The target is the anti-sigma factor antagonist from Bacillales.

Target sequence: MNAIRKFTVYKQSNGKENIIYLSGELDLSAASELAAVLDSVVNQENQSLTLDLRELRYIDSTGIGMFVSVLKVRASMKAAFHIQHIPAKIQRLFDLTGVSRYFVNGNSPTANQRATERKEEII

Starting nanobody binder (numbered sequentially, not by an antibody scheme): QLQLVESGGGLVQAGGSLRLSCTASGSGIAMGWFRQGPGKEREFVAYIDVITGGTYYADSVKGRFTISRDNAKNTLYLQMNSLKSEDTAVYYCAAFRIINFRLEPVWGKGTRVTVSS

Predicted structure:
Amino acid sequence: MNAIRKFTVYKQSNGKENIIYLSGELDLSAASELAAVLDSVVNQENQSLTLDLRELRYIDSTGIGMFVSVLKVRASMKAAFHIQHIPAKIQRLFDLTGVSRYFVNGNSPTANQRATERKEEII
Amino acid sequence: QLQLVESGGGLVQAGGSLRLSCTASGSGIAMGWFRQGPGKEREFVAYIDVITGGTYYADSVKGRFTISRDNAKNTLYLQMNSLKSEDTAVYYCAAFRIINFRLEPVWGKGTRVTVSS
């Protein structure tokens, strides 16, 4: 009977990796909540960072822009960054906007740097 | 530098219509309209997502207001129909960018809309 939250974010950390689970709808209204969690982990260059999208139902330009921005920060530090368990609906949006290969290949600093450079050229 | 200039505000009778325009030097990842009534906080009115083209409206304006964007002119519009006295406010155009994974708005100076009974 409780109202379903529009967006939730959960961090799981073990000292070697940070996994951020995103649920619900990631749009402009969710940006500050996600940014607050990312602040705690994005600069930890010796730990991997993974965004898990299994329970994410919606994303738009805001969410994609935030993911691209994280990719750029992690690439500049040569730190690992992944996006995993991308739902089909969201994968289609990544395909349509031209960012899909950057996130599929996302854990390599070299691949991340190439993806970031191509995204900037498109935009 | 992203710059936004609103126009189209004015005095209009209740039940009337008005169209606001916002000329922008860039778009960010989304553009929108916000408003601030007398003695109130700035509140969301509508926004359009630059990638998906999806439009979003506050409940108080659904069915009455329409946001649209002319990509060629980089101009954002707000068509306001069936205006009510509660719609009286300064209307601000906004463009949103992501800077260091944070949402950063850029605001216009605003255009005043007054709806009289």

All structures and effects on binding here are a model's presumably reasonable guesses, and none has been measured.

## Design 1: Y47I/Y56M

In the Y47I/Y56M variant, the predicted bond with the target is far weaker than in the starting binder, which stays the incumbent (the best design so far). Binder Y47 originally rests against target L28, while binder Y56 only grazes target Y58 and D60. The variant cannot be placed reliably on the target. Losing the aromatic cover over L28 is a plausible cause, but the two swaps cannot be judged separately.

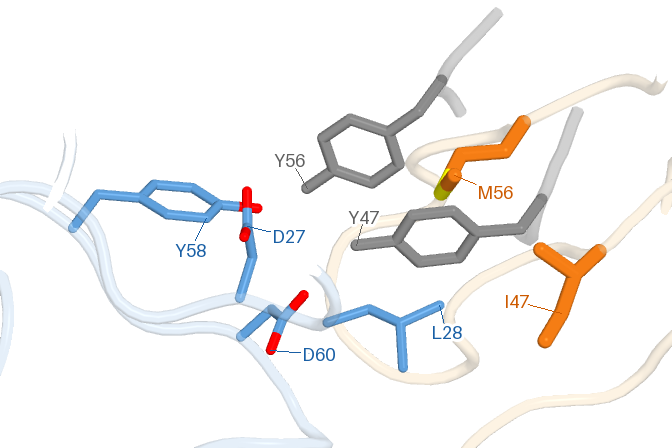
Y47I/Y56M near target D27, L28, Y58 and D60, with old side chains in gray, new ones in orange and target residues in blue. Dashes in these pictures mark polar contacts in a single prediction; the description keeps to bonds found in a majority of the models.

## Design 2: F101R

In our computational screen, F101R is predicted to weaken binding severely, and it is dropped. Binder F101 lies against target A35, L38, D39, V42 and V70, and its backbone hydrogen bonds to target S69. With arginine, no dependable complex emerges. Although D39 offers a negative charge, the patch is mostly hydrophobic and probably suits a ring much better than a flexible, charged side chain.

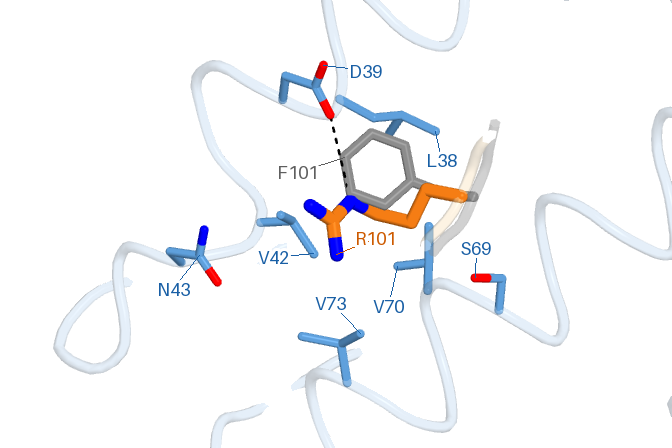
F101R among target L38, D39, V42, S69 and V70.

## Design 3: V50I/F96Q

Were the binder to take on V50I/F96Q, the expected result would be a loss of binding, so neither swap is kept. Binder V50 only brushes target S61, whereas binder F96 sits against target L28. The variant's binding mode is uncertain. A polar glutamine is likely a poor partner for leucine, though the extra bulk at position 50 could also contribute.

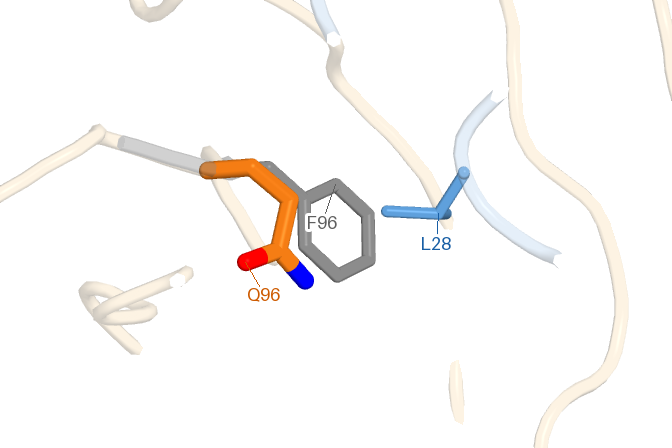
F96Q beside target L28.

## Design 4: L103P

For L103P, the model expects binding to rise, and this design becomes the incumbent. Proline meets target L28 and A31 just as leucine does, but its neighbors adjust. Binder F101 gains contact with target S69 and V73 while giving up A35 and L38, and binder N100 loses its backbone hydrogen bond to target S69. That exchange does not obviously explain the gain. Proline restricts the backbone, so it may help hold the loop in a shape fit for binding.

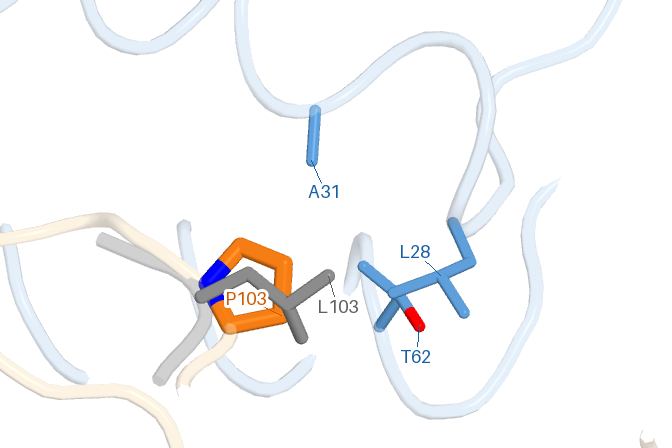
L103P with target L28, A31 and T62.

## Design 5: D49Y

With D49Y, the modelled bond with the target is much weaker than in the incumbent, so aspartate stays. Binder D49 nestles against target D60 and S61 and, despite the like charge on D60, hydrogen bonds to both the backbone and side chain of S61. The tyrosine variant finds no convincing fit. A large ring presumably cannot reproduce those short polar contacts in the space available.

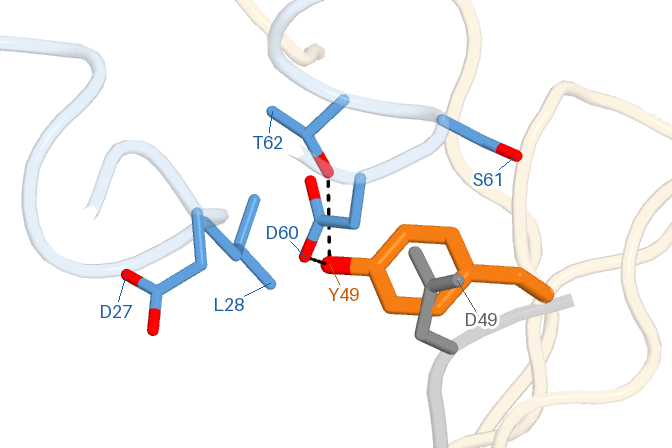
D49Y near target D60, S61 and T62.

## Design 6: F96V/R102K

Our screen predicts that F96V/R102K weakens binding, and the pair is set aside. Lysine preserves what binder R102 does, touching target A35 and forming a salt bridge with target D39. Valine, however, loses the contact of binder F96 with target L28. Hydrogen bonds from binder I51 to target S61 and from binder T52 to target Y58 also disappear. The shorter side chain at 96 looks the likelier cause, but neither swap is tested alone.

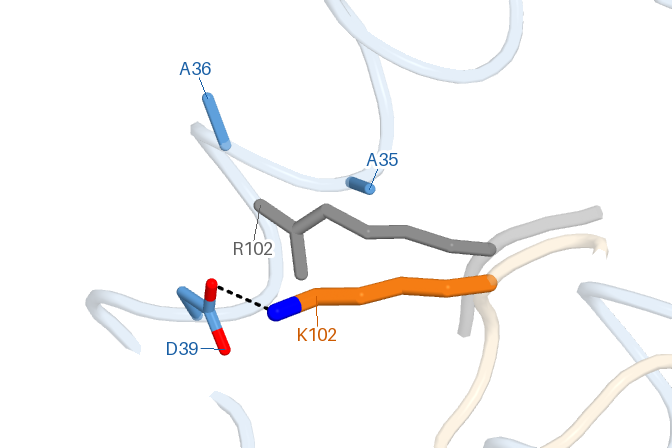
R102K alongside target A35, A36 and D39.

## Design 7: I98N

Were the binder to adopt I98N, the predicted result would be a large loss of binding, so the incumbent stands. Binder I98 lies across target G65 and M66, on a helix, and with asparagine the model cannot settle on a complex. Glycine leaves a shallow spot in a helix surface, and with methionine next door, this one probably calls for a bulky nonpolar group. An amide would shed water there with little in return.

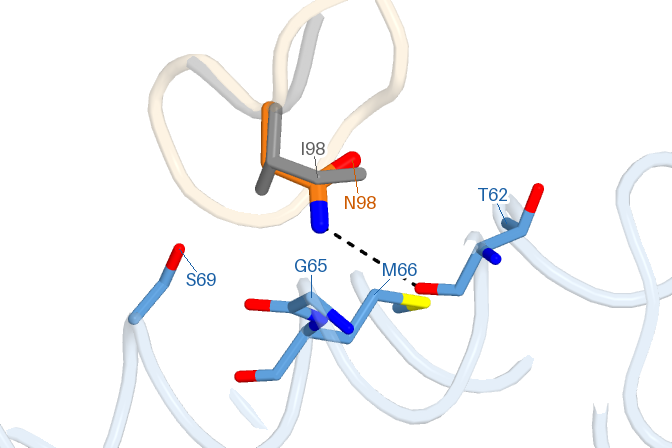
I98N facing target T62, G65, M66 and S69.

## Design 8: D49N/T52A

For D49N/T52A, the model expects binding to fall sharply, and both swaps are discarded. In the incumbent, binder D49 hydrogen bonds to target S61, while binder T52 hydrogen bonds to target Y58 and leans on target D60. The variant has no trustworthy placement. Asparagine should relieve the repulsion from D60, but it is a weaker hydrogen bond acceptor than aspartate, and alanine lacks threonine's hydroxyl. Either cost could outweigh the relief.

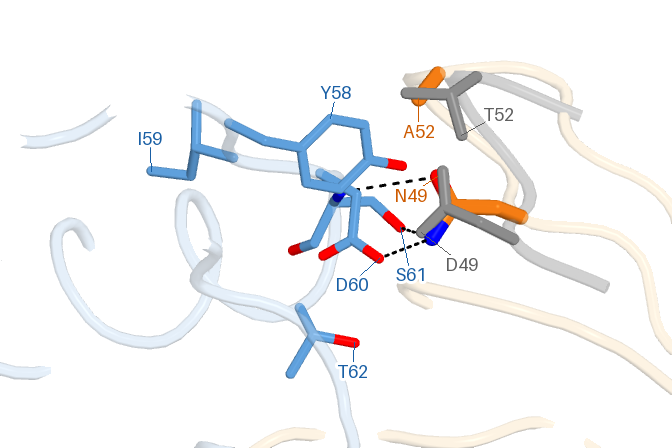
D49N/T52A along the target stretch from Y58 to T62.

## Design 9: A30I

In the A30I variant, the computed bond with the target is far stronger than in the incumbent, and the swap joins L103P. Binder A30 has no lasting contact, whereas isoleucine just reaches target L28, D60 and T62. Binder Y47 gains a hydrogen bond to target D60, and binder D49 stops pressing on that residue. Binder I29 loses its backbone hydrogen bond to target S61 and its contact with target T62. The new contacts are light for so large an effect, so isoleucine may work by filling space and repositioning its neighbors.

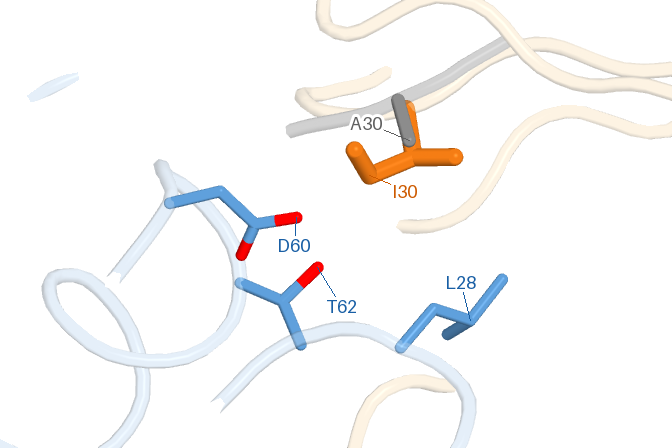
A30I with target L28, D60 and T62.

## Design 10: G28D/I29Y

In our screen, G28D/I29Y is predicted to weaken binding greatly, and it is not carried forward. Binder position 28 makes no consistent contact as either glycine or aspartate. Binder I29 rests on target I123, but tyrosine gives that up and merely skims target S61, against which binder I51 no longer sits. The ring may be too bulky, or the loop may need glycine's flexibility.

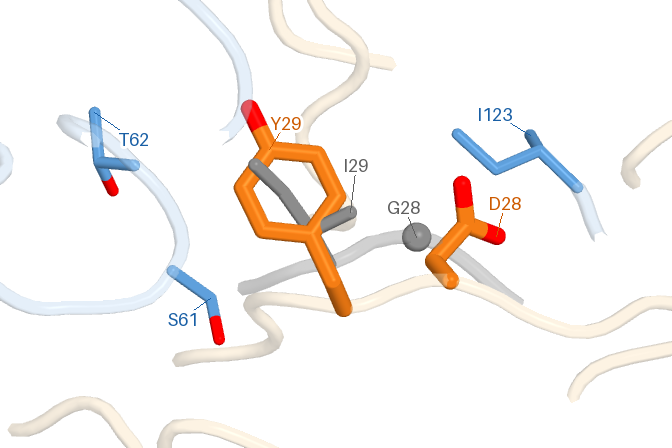
G28D/I29Y near target S61, T62 and I123.

## Design 11: I29L/Y47D

Taking on I29L/Y47D would bring a large predicted loss of binding, so the incumbent is unchanged. Leucine at binder position 29 keeps target I123 and adds target S61. Binder Y47 covers target L28 and hydrogen bonds to its backbone and to target D60, whereas aspartate hardly reaches L28. Binder Y56 also loses its hold on target Y58. The contacts suggest Y47D is the costlier swap, since it removes a ring and brings negative charge toward D60, though the pairing leaves that unproven.

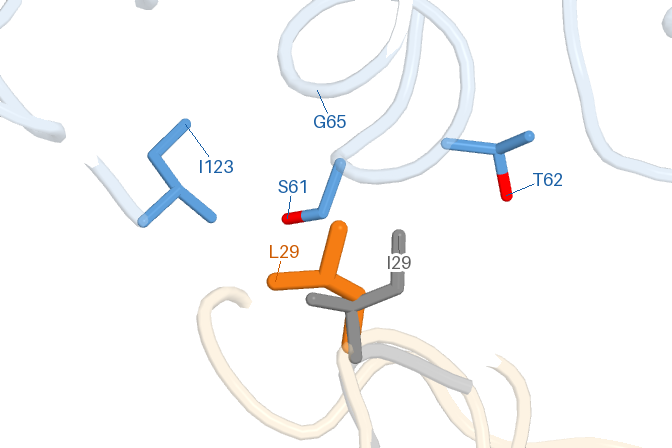
I29L with target S61, T62, G65 and I123.

## Design 12: D49M

For D49M, the model expects binding to drop steeply, and the swap is rejected. Methionine removes the like charge beside target D60, but its side chain cannot replace aspartate's hydrogen bonds to target S61, and no credible complex results. Together with the tyrosine and asparagine designs, this suggests that a compact carboxylate aimed at S61 is worth the nearby repulsion.

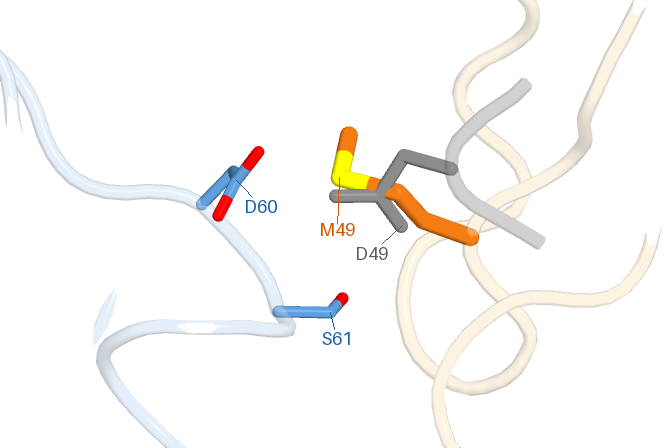
D49M beside target D60 and S61.

## Design 13: I30R

In the I30R variant, predicted binding is far weaker than in the incumbent, so isoleucine remains. Arginine makes fuller contact with target L28 than isoleucine does, and binder I51 picks up target I64 and T97. However, binder Y47 loses its packing against target L28 and its hydrogen bond to target D60, and binder Y56 no longer rests on target Y58. The long, charged side chain seems to make its own contact at its neighbors' expense.

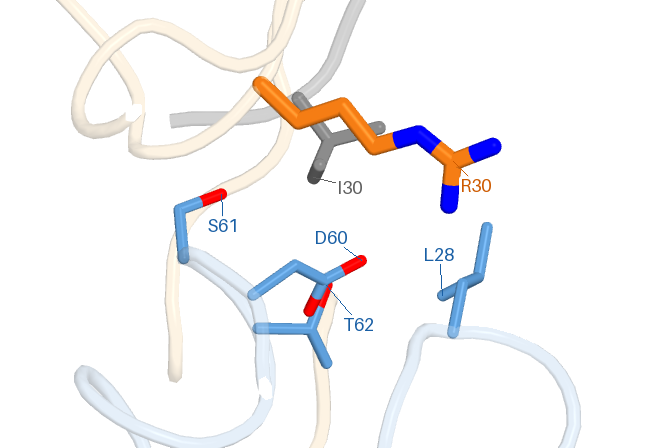
I30R among target L28, D60, S61 and T62.

## Design 14: I98T

Our screen predicts weaker binding for I98T, which is also left behind. Binder I98 spans target G65 and M66, while threonine retains only G65. Threonine is branched like isoleucine but shorter and more polar. As with I98N, the likely lesson is that this helix face needs enough nonpolar bulk to reach the methionine.

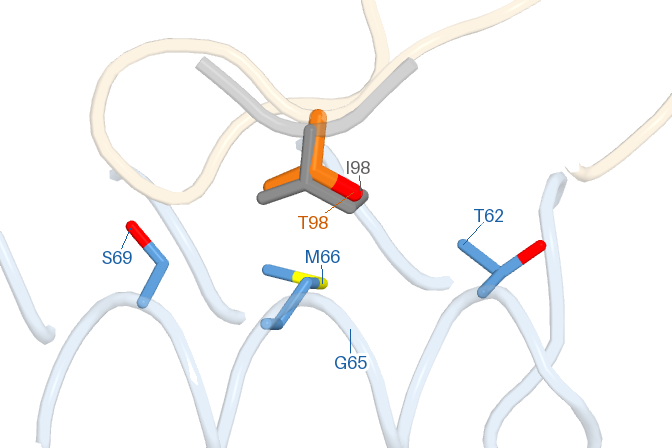
I98T facing target T62, G65, M66 and S69.

## Design 15: Y56D

Were the binder to take on Y56D, the modelled result would be a loss of binding, so the incumbent holds. Binder Y56 lies against target Y58 and hydrogen bonds to it. Aspartate does neither, and it sits close to the negatively charged target D27. Both the lost contacts and the new repulsion could contribute.

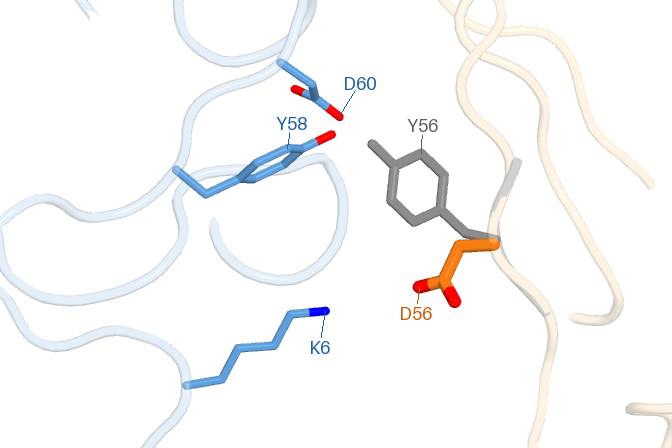
Y56D with target K6, Y58 and D60.

## Design 16: Y56E/F96I

For Y56E/F96I, the model expects binding to fall a long way, and neither swap is retained. Glutamate only grazes target Y58, without the hydrogen bond that binder Y56 makes. Isoleucine at binder position 96 still meets target L28, as phenylalanine does, but binder P103 loses contact with target T62. An acid at 56 again looks unwelcome near this acidic surface, and the altered shape at 96 may add to the cost.

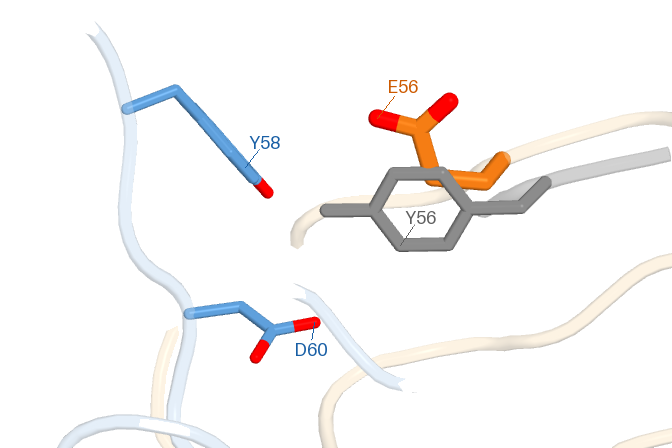
Y56E beside target Y58 and D60.

## Design 17: Y56N/F101Y

In the Y56N/F101Y variant, the predicted bond with the target is stronger than in the incumbent, and both swaps are kept. Binder Y101 retains phenylalanine's contacts with target A35, L38, D39, V42 and V70 and the backbone hydrogen bond to target S69, while adding a hydrogen bond to D39. Binder N56 gives up target Y58 and lightly touches target D27, without a like charge. The new hydrogen bond is a plausible source of the gain, but neither swap is isolated.

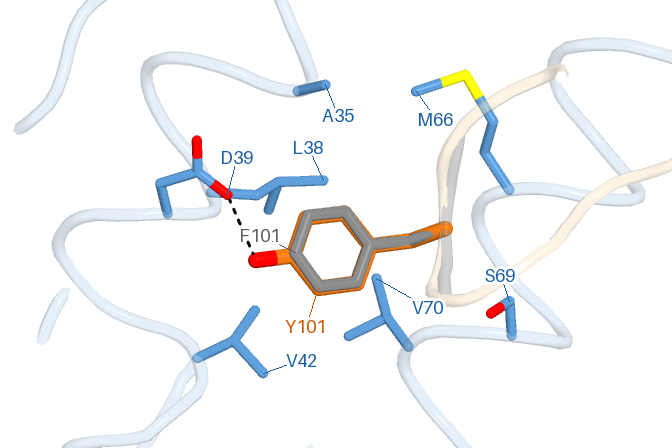
F101Y among target A35, L38, D39, V42, S69 and V70.

## What the target wants

The best design overall carries A30I/Y56N/F101Y/L103P. It is predicted to bind far better than the starting nanobody, and its interface is modelled with confidence.

Final sequence: QLQLVESGGGLVQAGGSLRLSCTASGSGIIMGWFRQGPGKEREFVAYIDVITGGTNYADSVKGRFTISRDNAKNTLYLQMNSLKSEDTAVYYCAAFRIINYRPEPVWGKGTRVTVSS

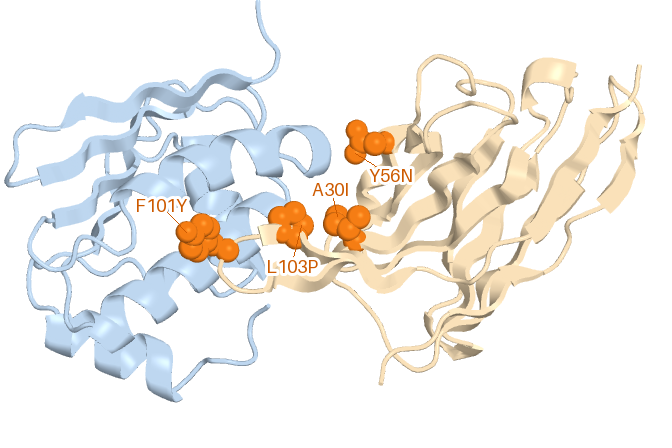
The whole final complex, with the target in pale blue, the binder in pale orange and the A30I/Y56N/F101Y/L103P side chains as orange spheres.

The predictions favor a binder that covers the target's hydrophobic helix surfaces. They prefer an aromatic ring at binder position 101, where tyrosine can also hydrogen bond to target D39, and isoleucine at 98 over target G65 and M66. Around target L28, they favor the binder's Y47 and F96 rings, proline at 103 and isoleucine at 30, although the evidence for the two rings comes from paired swaps.

Among polar contacts, the predictions favor keeping binder D49 hydrogen bonded to target S61. A positive side chain at binder position 102 pairs with target D39, with arginine in the best design. Binder position 56 can do without target Y58, at least as a neutral asparagine alongside Y101. The changes to avoid in the binder, on these predictions, are arginine at 30 or 101, acids at 47 or 56, small polar residues at 98, and replacing D49 to escape the charge on target D60.